User: The target is a NUDIX domain-containing protein from Propionibacteriales: MTNPKERAVAITIDDGQLLVILRRKDGRSYAVLPGGGIEPGESPREAVVRELREETHLEGHIERELWTIRHQDRRAHYFLVSVERSRLVLGDPEASSQSSSNVYQPTWVDTARVDDINLQPEELRSRLRELL

The starting nanobody, numbered sequentially, is: EVQLVESGGGLVQAGGSLRLSCVASGITFDRDFMAWYRQPPGNERDWVATIFIDLTFYADSVKGRFTVSRDNAKNTLYLQMNSLEPEDTATYYCWDLDNAIWGQGTLVTVSS

Predicted structure:
């Protein structure tokens, strides 16, 4: 169980490409950054590395903390993370919780195309453009 | 009932080309999220290529050699495979992420 009020999120950029999770959920197609809830006893830095590994099987190295974005009573801690680029190992869709209402795929996307994948939350897109 | 049927596999010499097709049955207008996977003999299934909305994405091992495309009027996903190498030998599957279903697969064998 994760704490939905606190999240850690990875911004991973390599060779002009952003690591994202492509999703299809409840009839909507969009992308999010790797990340998730911070577990009890876990720091935000520990959470972002764990979530990146679980979702993409990549080992992340935190370069720096970037931002904390607040939405209502939720906070998301954003970190600039580097990885050694390797083949993305997608989770086994047959063994996972994937269904017609909840499918996802990690992938590298050109940083210039984040609007085309409907990257969420929308507020993130302008912050990414400033960072790049 | 949605079903996927792959075709176009076969035996080809290294350097050759093949075009795989995946025909979907069952009426659906929006196929925003579809992929090709492959399973080499004795190995796990590997991601090959994805169409997401109007964008395409490729595994590093096939980038520049393979092209995924679709024809929505024919409910067909394609994989054009060029400059084939023996390491491309696998059963190729299409995956409809919209419905979370697999096709039956089509075998591609690339001889050296």
């Amino acid at each position: 169980m994760t704490n939905p009020k606190e999240r850690a999120v990875a911004i991973t950029i390599d060779d002009g490409q952003l690591l994202v999770i492509l999703r299809r959920k409840d009839g909507r197609s969009y992308a999010v950054l790797p990340g998730g809830g911070i577990e009890p006893g876990e720091s935000p830095r520990e959470a972002v590395v764990r979530e990146l590994r679980e979702e993409t099987h990549l080992e992340g190295h935190i370069e720096r903390e970037l931002w904390t974005i607040r939405h209502q009573d939720r906070r998301a801690h954003y970190f600039l993370v580097s990885v050694e680029r390797s083949r993305l190992v997608l989770g086994d869709p047959e063994a996972s919780s994937q269904s017609s209402s909840n499918v996802y795929q990690p992938t590298w996307v050109d940083t210039a195309r984040v609007d085309d994948i409907n990257l969420q939350p929308e507020e993130l897109r302008s912050r990414l453009r400033e960072l790049l | 009932e949605v079903q996927l049927v792959e075709s176009g596999g076969g035996l080809v010499q290294a350097g050759g080309s093949l075009r795989l097709s995946c025909v979907a049955s069952g009426i659906t207008f929006d196929r925003d999220f579809m992929a090709w996977y492959r399973q080499p003999p004795g190995n796990e299934r590997d991601w090959v290529a994805t169409i997401f909305i109007d964008l395409t994405f490729y595994a590093d091992s096939v980038k520049g050699r393979f092209t995924v495309s679709r024809d929505n009027a024919k409910n067909t996903l394609y994989l054009q495979m060029n400059s084939l190498e023996p390491e491309d030998t696998a059963t190729y599957y299409c995956w409809d992420l919209d419905n979370a279903i697999w096709g039956q697969g089509t075998l591609v064998t690339v001889s050296s």

Advisor: All structures and binding effects here are computed predictions, not experimental measurements.

User: Round one makes L55A in CDR2 and N99K and A100K in CDR3. L55 rests against target R113 and D116, N99 grazes target S100, and A100 meets target S99. Is predicted binding up, down, or flat?

Advisor: Sharply down. No reliable pose emerges, so contacts cannot identify the responsible mutation. The starting design remains the current lead.

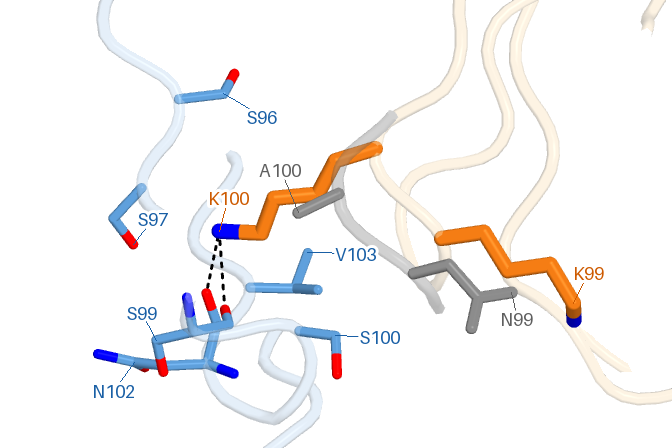
A100K and N99K near target S99 and S100, with old side chains gray, new ones orange and target residues blue. The close-ups each come from a single predicted structure, whose polar contacts are dashed; the discussion ignores those that don't recur across predictions.

User: If we introduce only A100Q, beside target S99, should we expect improvement?

Advisor: No, expect no meaningful change. Glutamine only brushes target E94, S97, N102 and V103, apparently adding little. It is not kept.

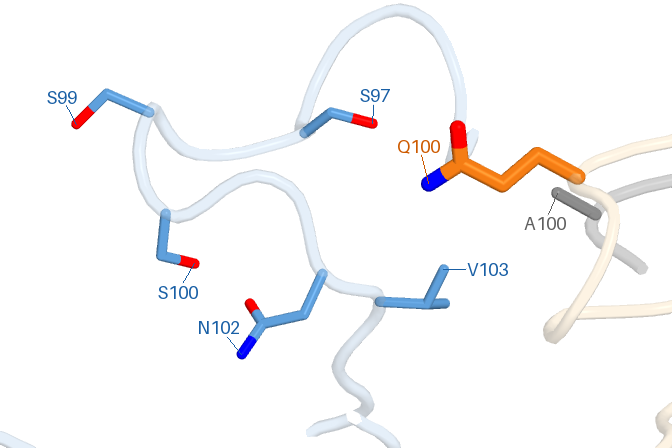
A100Q near target S97, S99 and V103.

User: Next come T50L, F52N and D98A. In CDR2, T50 hydrogen-bonds to target Q105, and F52 nestles against target L22, S29, Y30 and I117. In CDR3, D98 salt-bridges target R24. How does predicted binding shift, if at all?

Advisor: Steeply downward, with no dependable pose. Removing a hydrogen bond, an aromatic ring and a charge pair together probably costs too much.

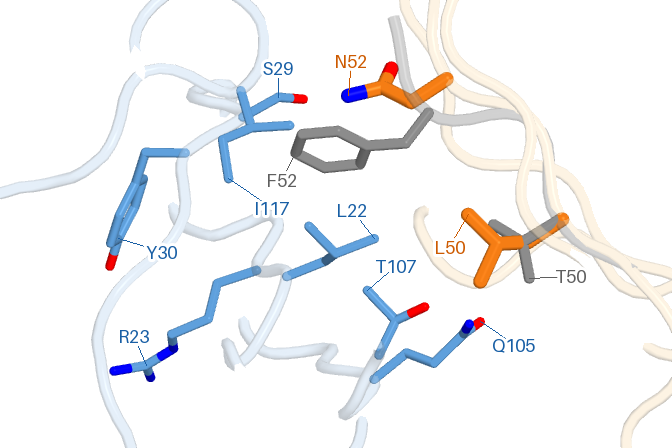
F52N and T50L, overlaid on the earlier pose, near target L22, Y30 and Q105.

User: Take D32N, F33S and F57Y. In CDR1, D32 salt-bridges target R24, while F33 contacts target L22, R23, R24, V103 and Q105. CDR2's F57 covers target L22, T107 and V109. Tighter, looser, or the same?

Advisor: Looser, the prediction says, and the pose shifts. N32 and S33 hardly reach the target, and Y57 loses target L22. The missing charge and ring plausibly contribute.

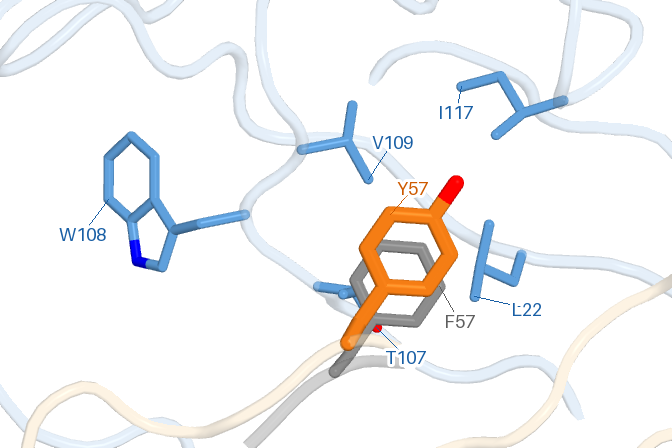
F57Y near target L22, T107 and V109.

User: Now D54R, L55A and T56N in CDR2. Only L55 has steady contacts, with target R113 and D116. Up, down, or flat?

Advisor: Predicted binding is up, making this the current lead. R54 salt-bridges target D116 and forms backbone-mediated hydrogen bonds with target R113, D115 and D116. A55 makes only glancing contact, and N56 nothing steady. Swapping a negative charge for a positive one beside two aspartates likely helps, though no mutation is isolated.

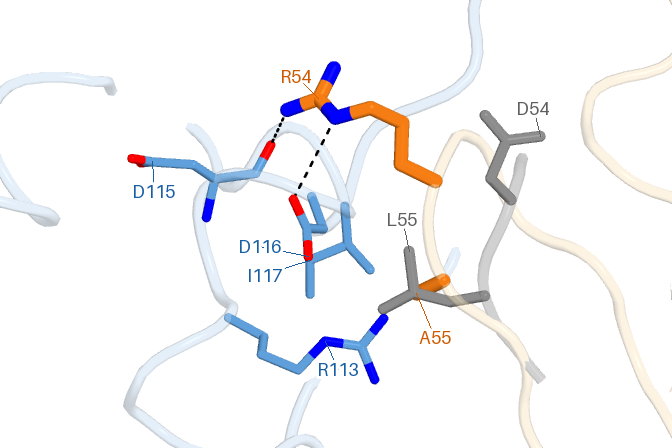
L55A and D54R near target R113, D115 and D116.

User: F52M, D98W and A100S alter the ring against target L22 and Y30, the salt bridge to target R24, and a light touch on target S97. Should we expect improvement?

Advisor: No, expect a large decline, without a credible pose. Methionine may not substitute for a flat ring, and tryptophan cannot replace the charge.

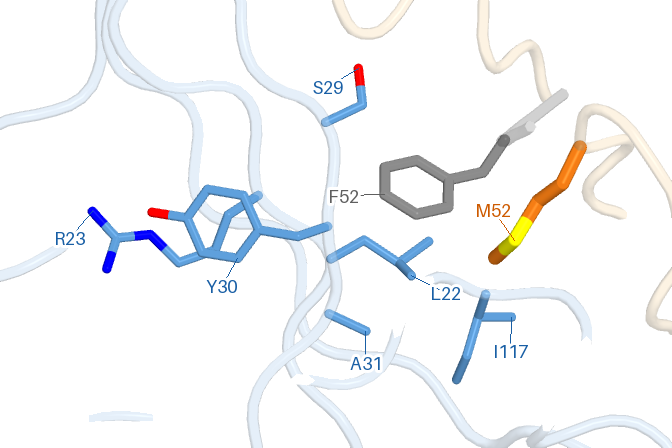
F52M near target L22, Y30 and I117.

User: Consider D30G, F33L and F52M. CDR1's D30 has no steady partner, F33 lies along target L22, R23 and R24, and F52 also meets target L22. How does predicted binding shift?

Advisor: Far downward, and the pose is unresolved. D98 is intact this time, which casts suspicion on losing the rings.

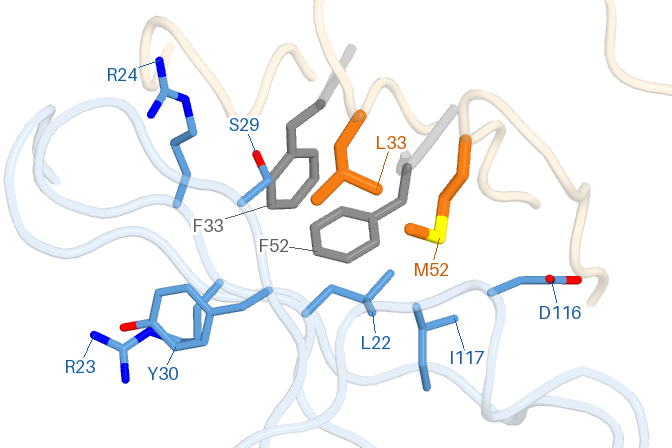
F52M and F33L near target L22, R24 and Y30.

User: What is the verdict on D32Q, F52I and I53R? D32 now just grazes target R24 and S29, while F52 and I53 both contact target S29 and I117.

Advisor: Much looser in the model, with no settled pose. Branched isoleucine may fit poorly at 52, and arginine may not suit the partly nonpolar surface facing 53.

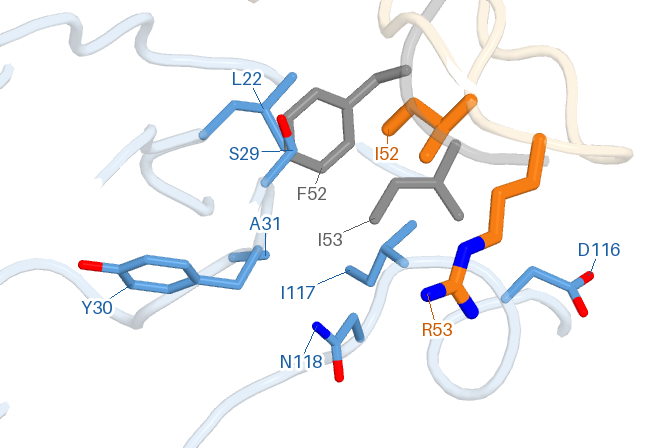
F52I and I53R near target S29, Y30 and I117.

User: Try A100Q on the current lead, where A100 skims target S97. Up, down, or flat?

Advisor: Predicted flat, so it is not kept. Q100 hydrogen-bonds to the backbone of target S99 and meets target S100, but such a bond may merely replace one with water.

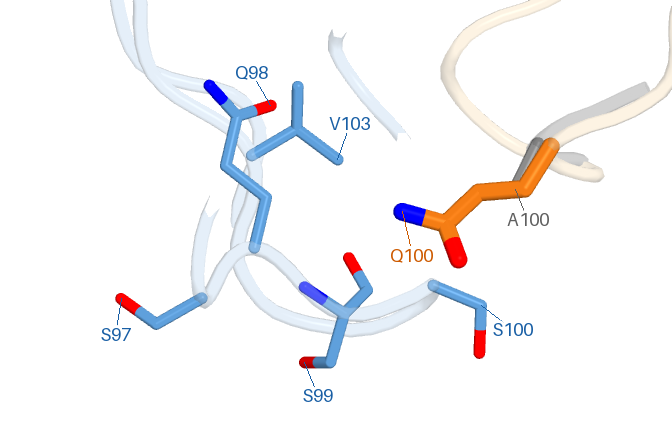
A100Q near target S97, S99 and S100.

User: Next are F33L, N56G and F57L. F33 contacts target L22 through R24, N56 nothing steadily, and F57 target L22, T107, V109 and I117. Should we expect improvement?

Advisor: No, expect a steep decline. L33 meets target P93 instead, L57 keeps only faint contacts, and G56 has no steady partner. Binder T50 also loses its bond to target Q105. Leucine at 33 may be too small for the original site.

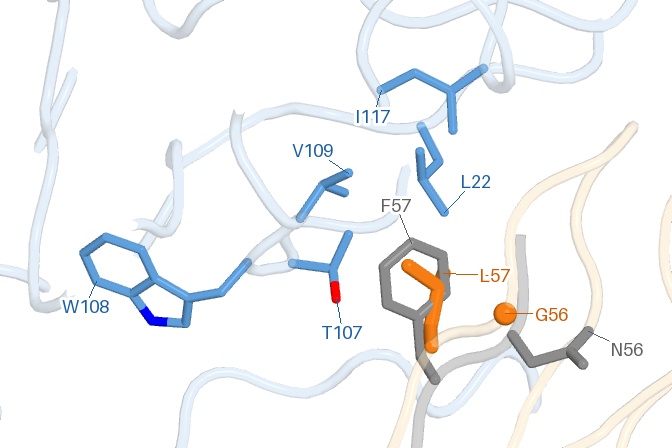
F57L and N56G near target L22, T107 and V109.

User: How does predicted binding shift with T50N, W95Q and D98Y? T50 bonds to target Q105, CDR3's W95 leans on target P93 and E94, and D98 pairs with target R24.

Advisor: Downward. N50 preserves the hydrogen bond, but Q95 loses steady contact and Y98 only brushes target R24. Binder D30 picks up that salt bridge, apparently without making up for the losses.

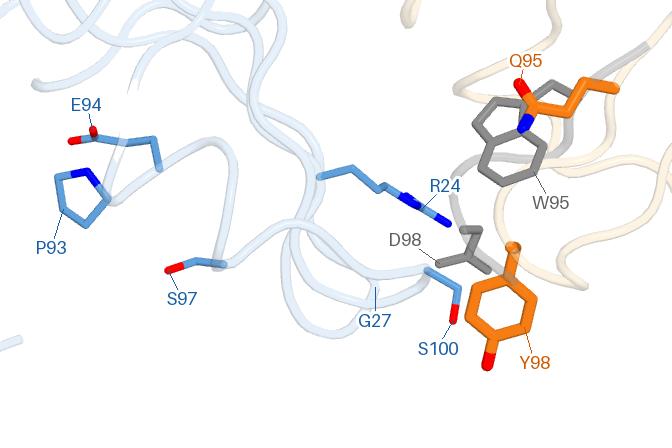
D98Y and W95Q near target R24, P93 and E94.

User: Give a verdict on F52Y, R54M and N56D. F52 sits against target L22 and Y30, R54 pairs with target D116, and N56 has no steady partner.

Advisor: Far looser, as modelled, with no trustworthy pose. Tyrosine's hydroxyl might crowd the site, but losing a positive charge and adding a negative one near target aspartates could equally explain it.

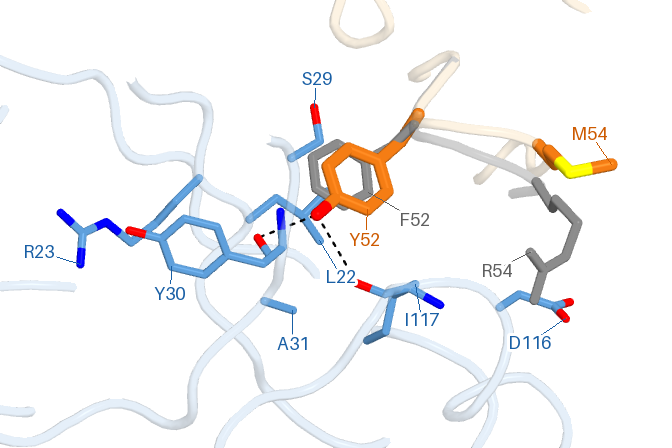
F52Y and R54M near target L22, Y30 and D116.

User: Now D30L, F52L and D98Y. D30 lacks steady contacts, F52 touches target L22 and Y30, and D98 salt-bridges target R24. Up, down, or flat?

Advisor: Heavily down in the prediction, without a convincing pose. D98Y retained a pose earlier, so F52L, or losing D30 as a substitute partner for target R24, may matter.

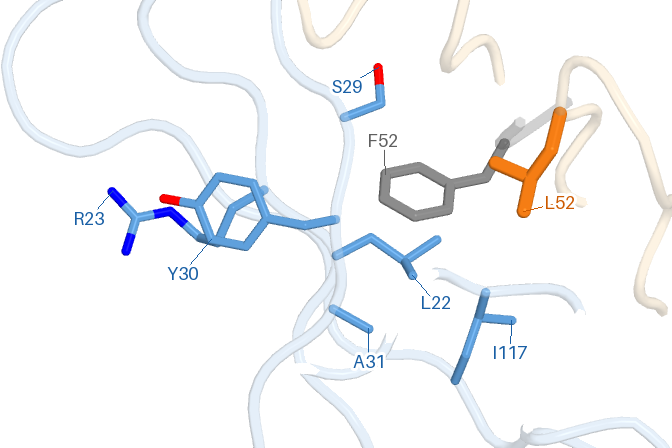
F52L near target L22, Y30 and I117.

User: Should we expect improvement from F52L, I53T and A100N? F52 and I53 share target S29 and I117, and A100 skims target S97.

Advisor: No, expect a large drop, again with no reliable pose. Every variant replacing F52 has this result, suggesting a close fit, although other mutations always accompany it.

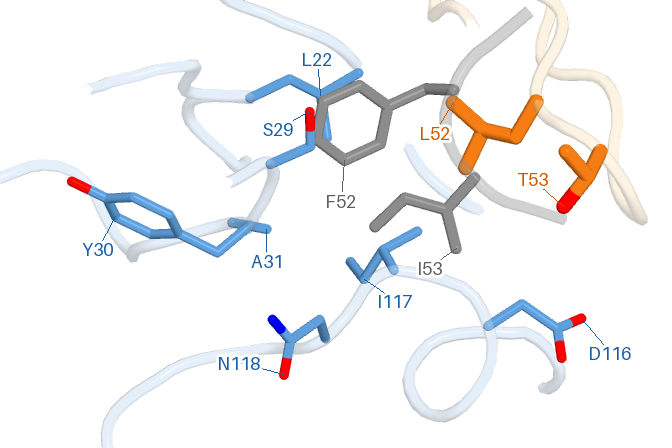
F52L and I53T near target S29, Y30 and I117.

User: Take F33W, L97A and A100Q. F33 contacts target L22, R23 and R24, CDR3's L97 meets target V103, and A100 grazes target S97. How does predicted binding shift?

Advisor: Upward, and this becomes the current lead. W33 keeps those partners and adds target V103, Y104 and Q105. A97 largely withdraws from target V103, while Q100 reaches it and bonds to the backbone of target S99 and S100. The larger ring plausibly helps, perhaps using room left by L97A, but the credit cannot be divided.

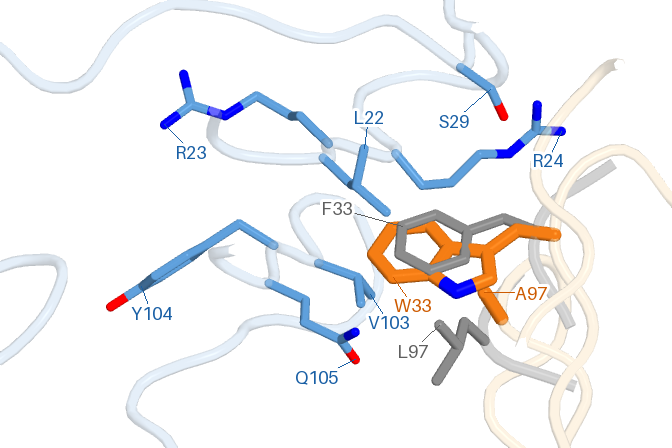
F33W and L97A near target R24, V103 and Q105.

User: F57I replaces the ring touching target L22, T107, V109 and I117. Tighter, looser, or the same?

Advisor: Predicted tighter, giving a new current lead. I57 retains only target V109. Framework Y37 gains a hydrogen bond to target Q105, while framework R45 loses a salt bridge to target D92. A smaller side chain might ease seating, but the contacts do not clearly explain the gain.

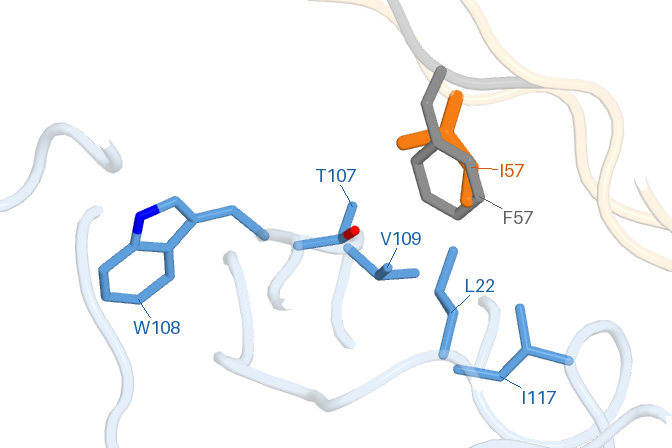
F57I near target L22, T107 and V109.

User: Which design is best overall, and what does this target want?

Advisor: The best carries F33W, D54R, L55A, T56N, F57I, L97A and A100Q, and is predicted to bind far better than the start: EVQLVESGGGLVQAGGSLRLSCVASGITFDRDWMAWYRQPPGNERDWVATIFIRANIYADSVKGRFTVSRDNAKNTLYLQMNSLEPEDTATYYCWDADNQIWGQGTLVTVSS

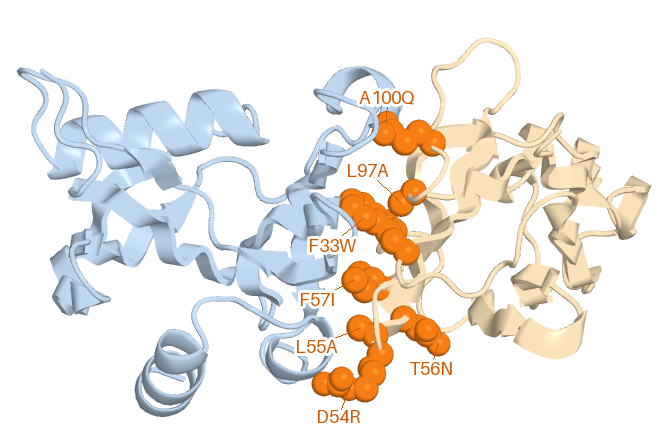
The final complex, with target pale blue, binder pale orange and changed side chains as orange spheres.

The predictions favor two aromatic anchors around target L22: phenylalanine at binder position 52 and tryptophan at 33. They favor complementary charges, with binder R54 facing target D116, and binder D32 and D98 facing target R24. Nonpolar binder I53 suits target I117, and I57 suits target V109. Binder W95, Y37 and W102 cover target P93, while glutamine at 100 does little alone.

They argue against replacing F52, shrinking position 33, or removing those charge pairs, though these warnings all rest on combined mutations.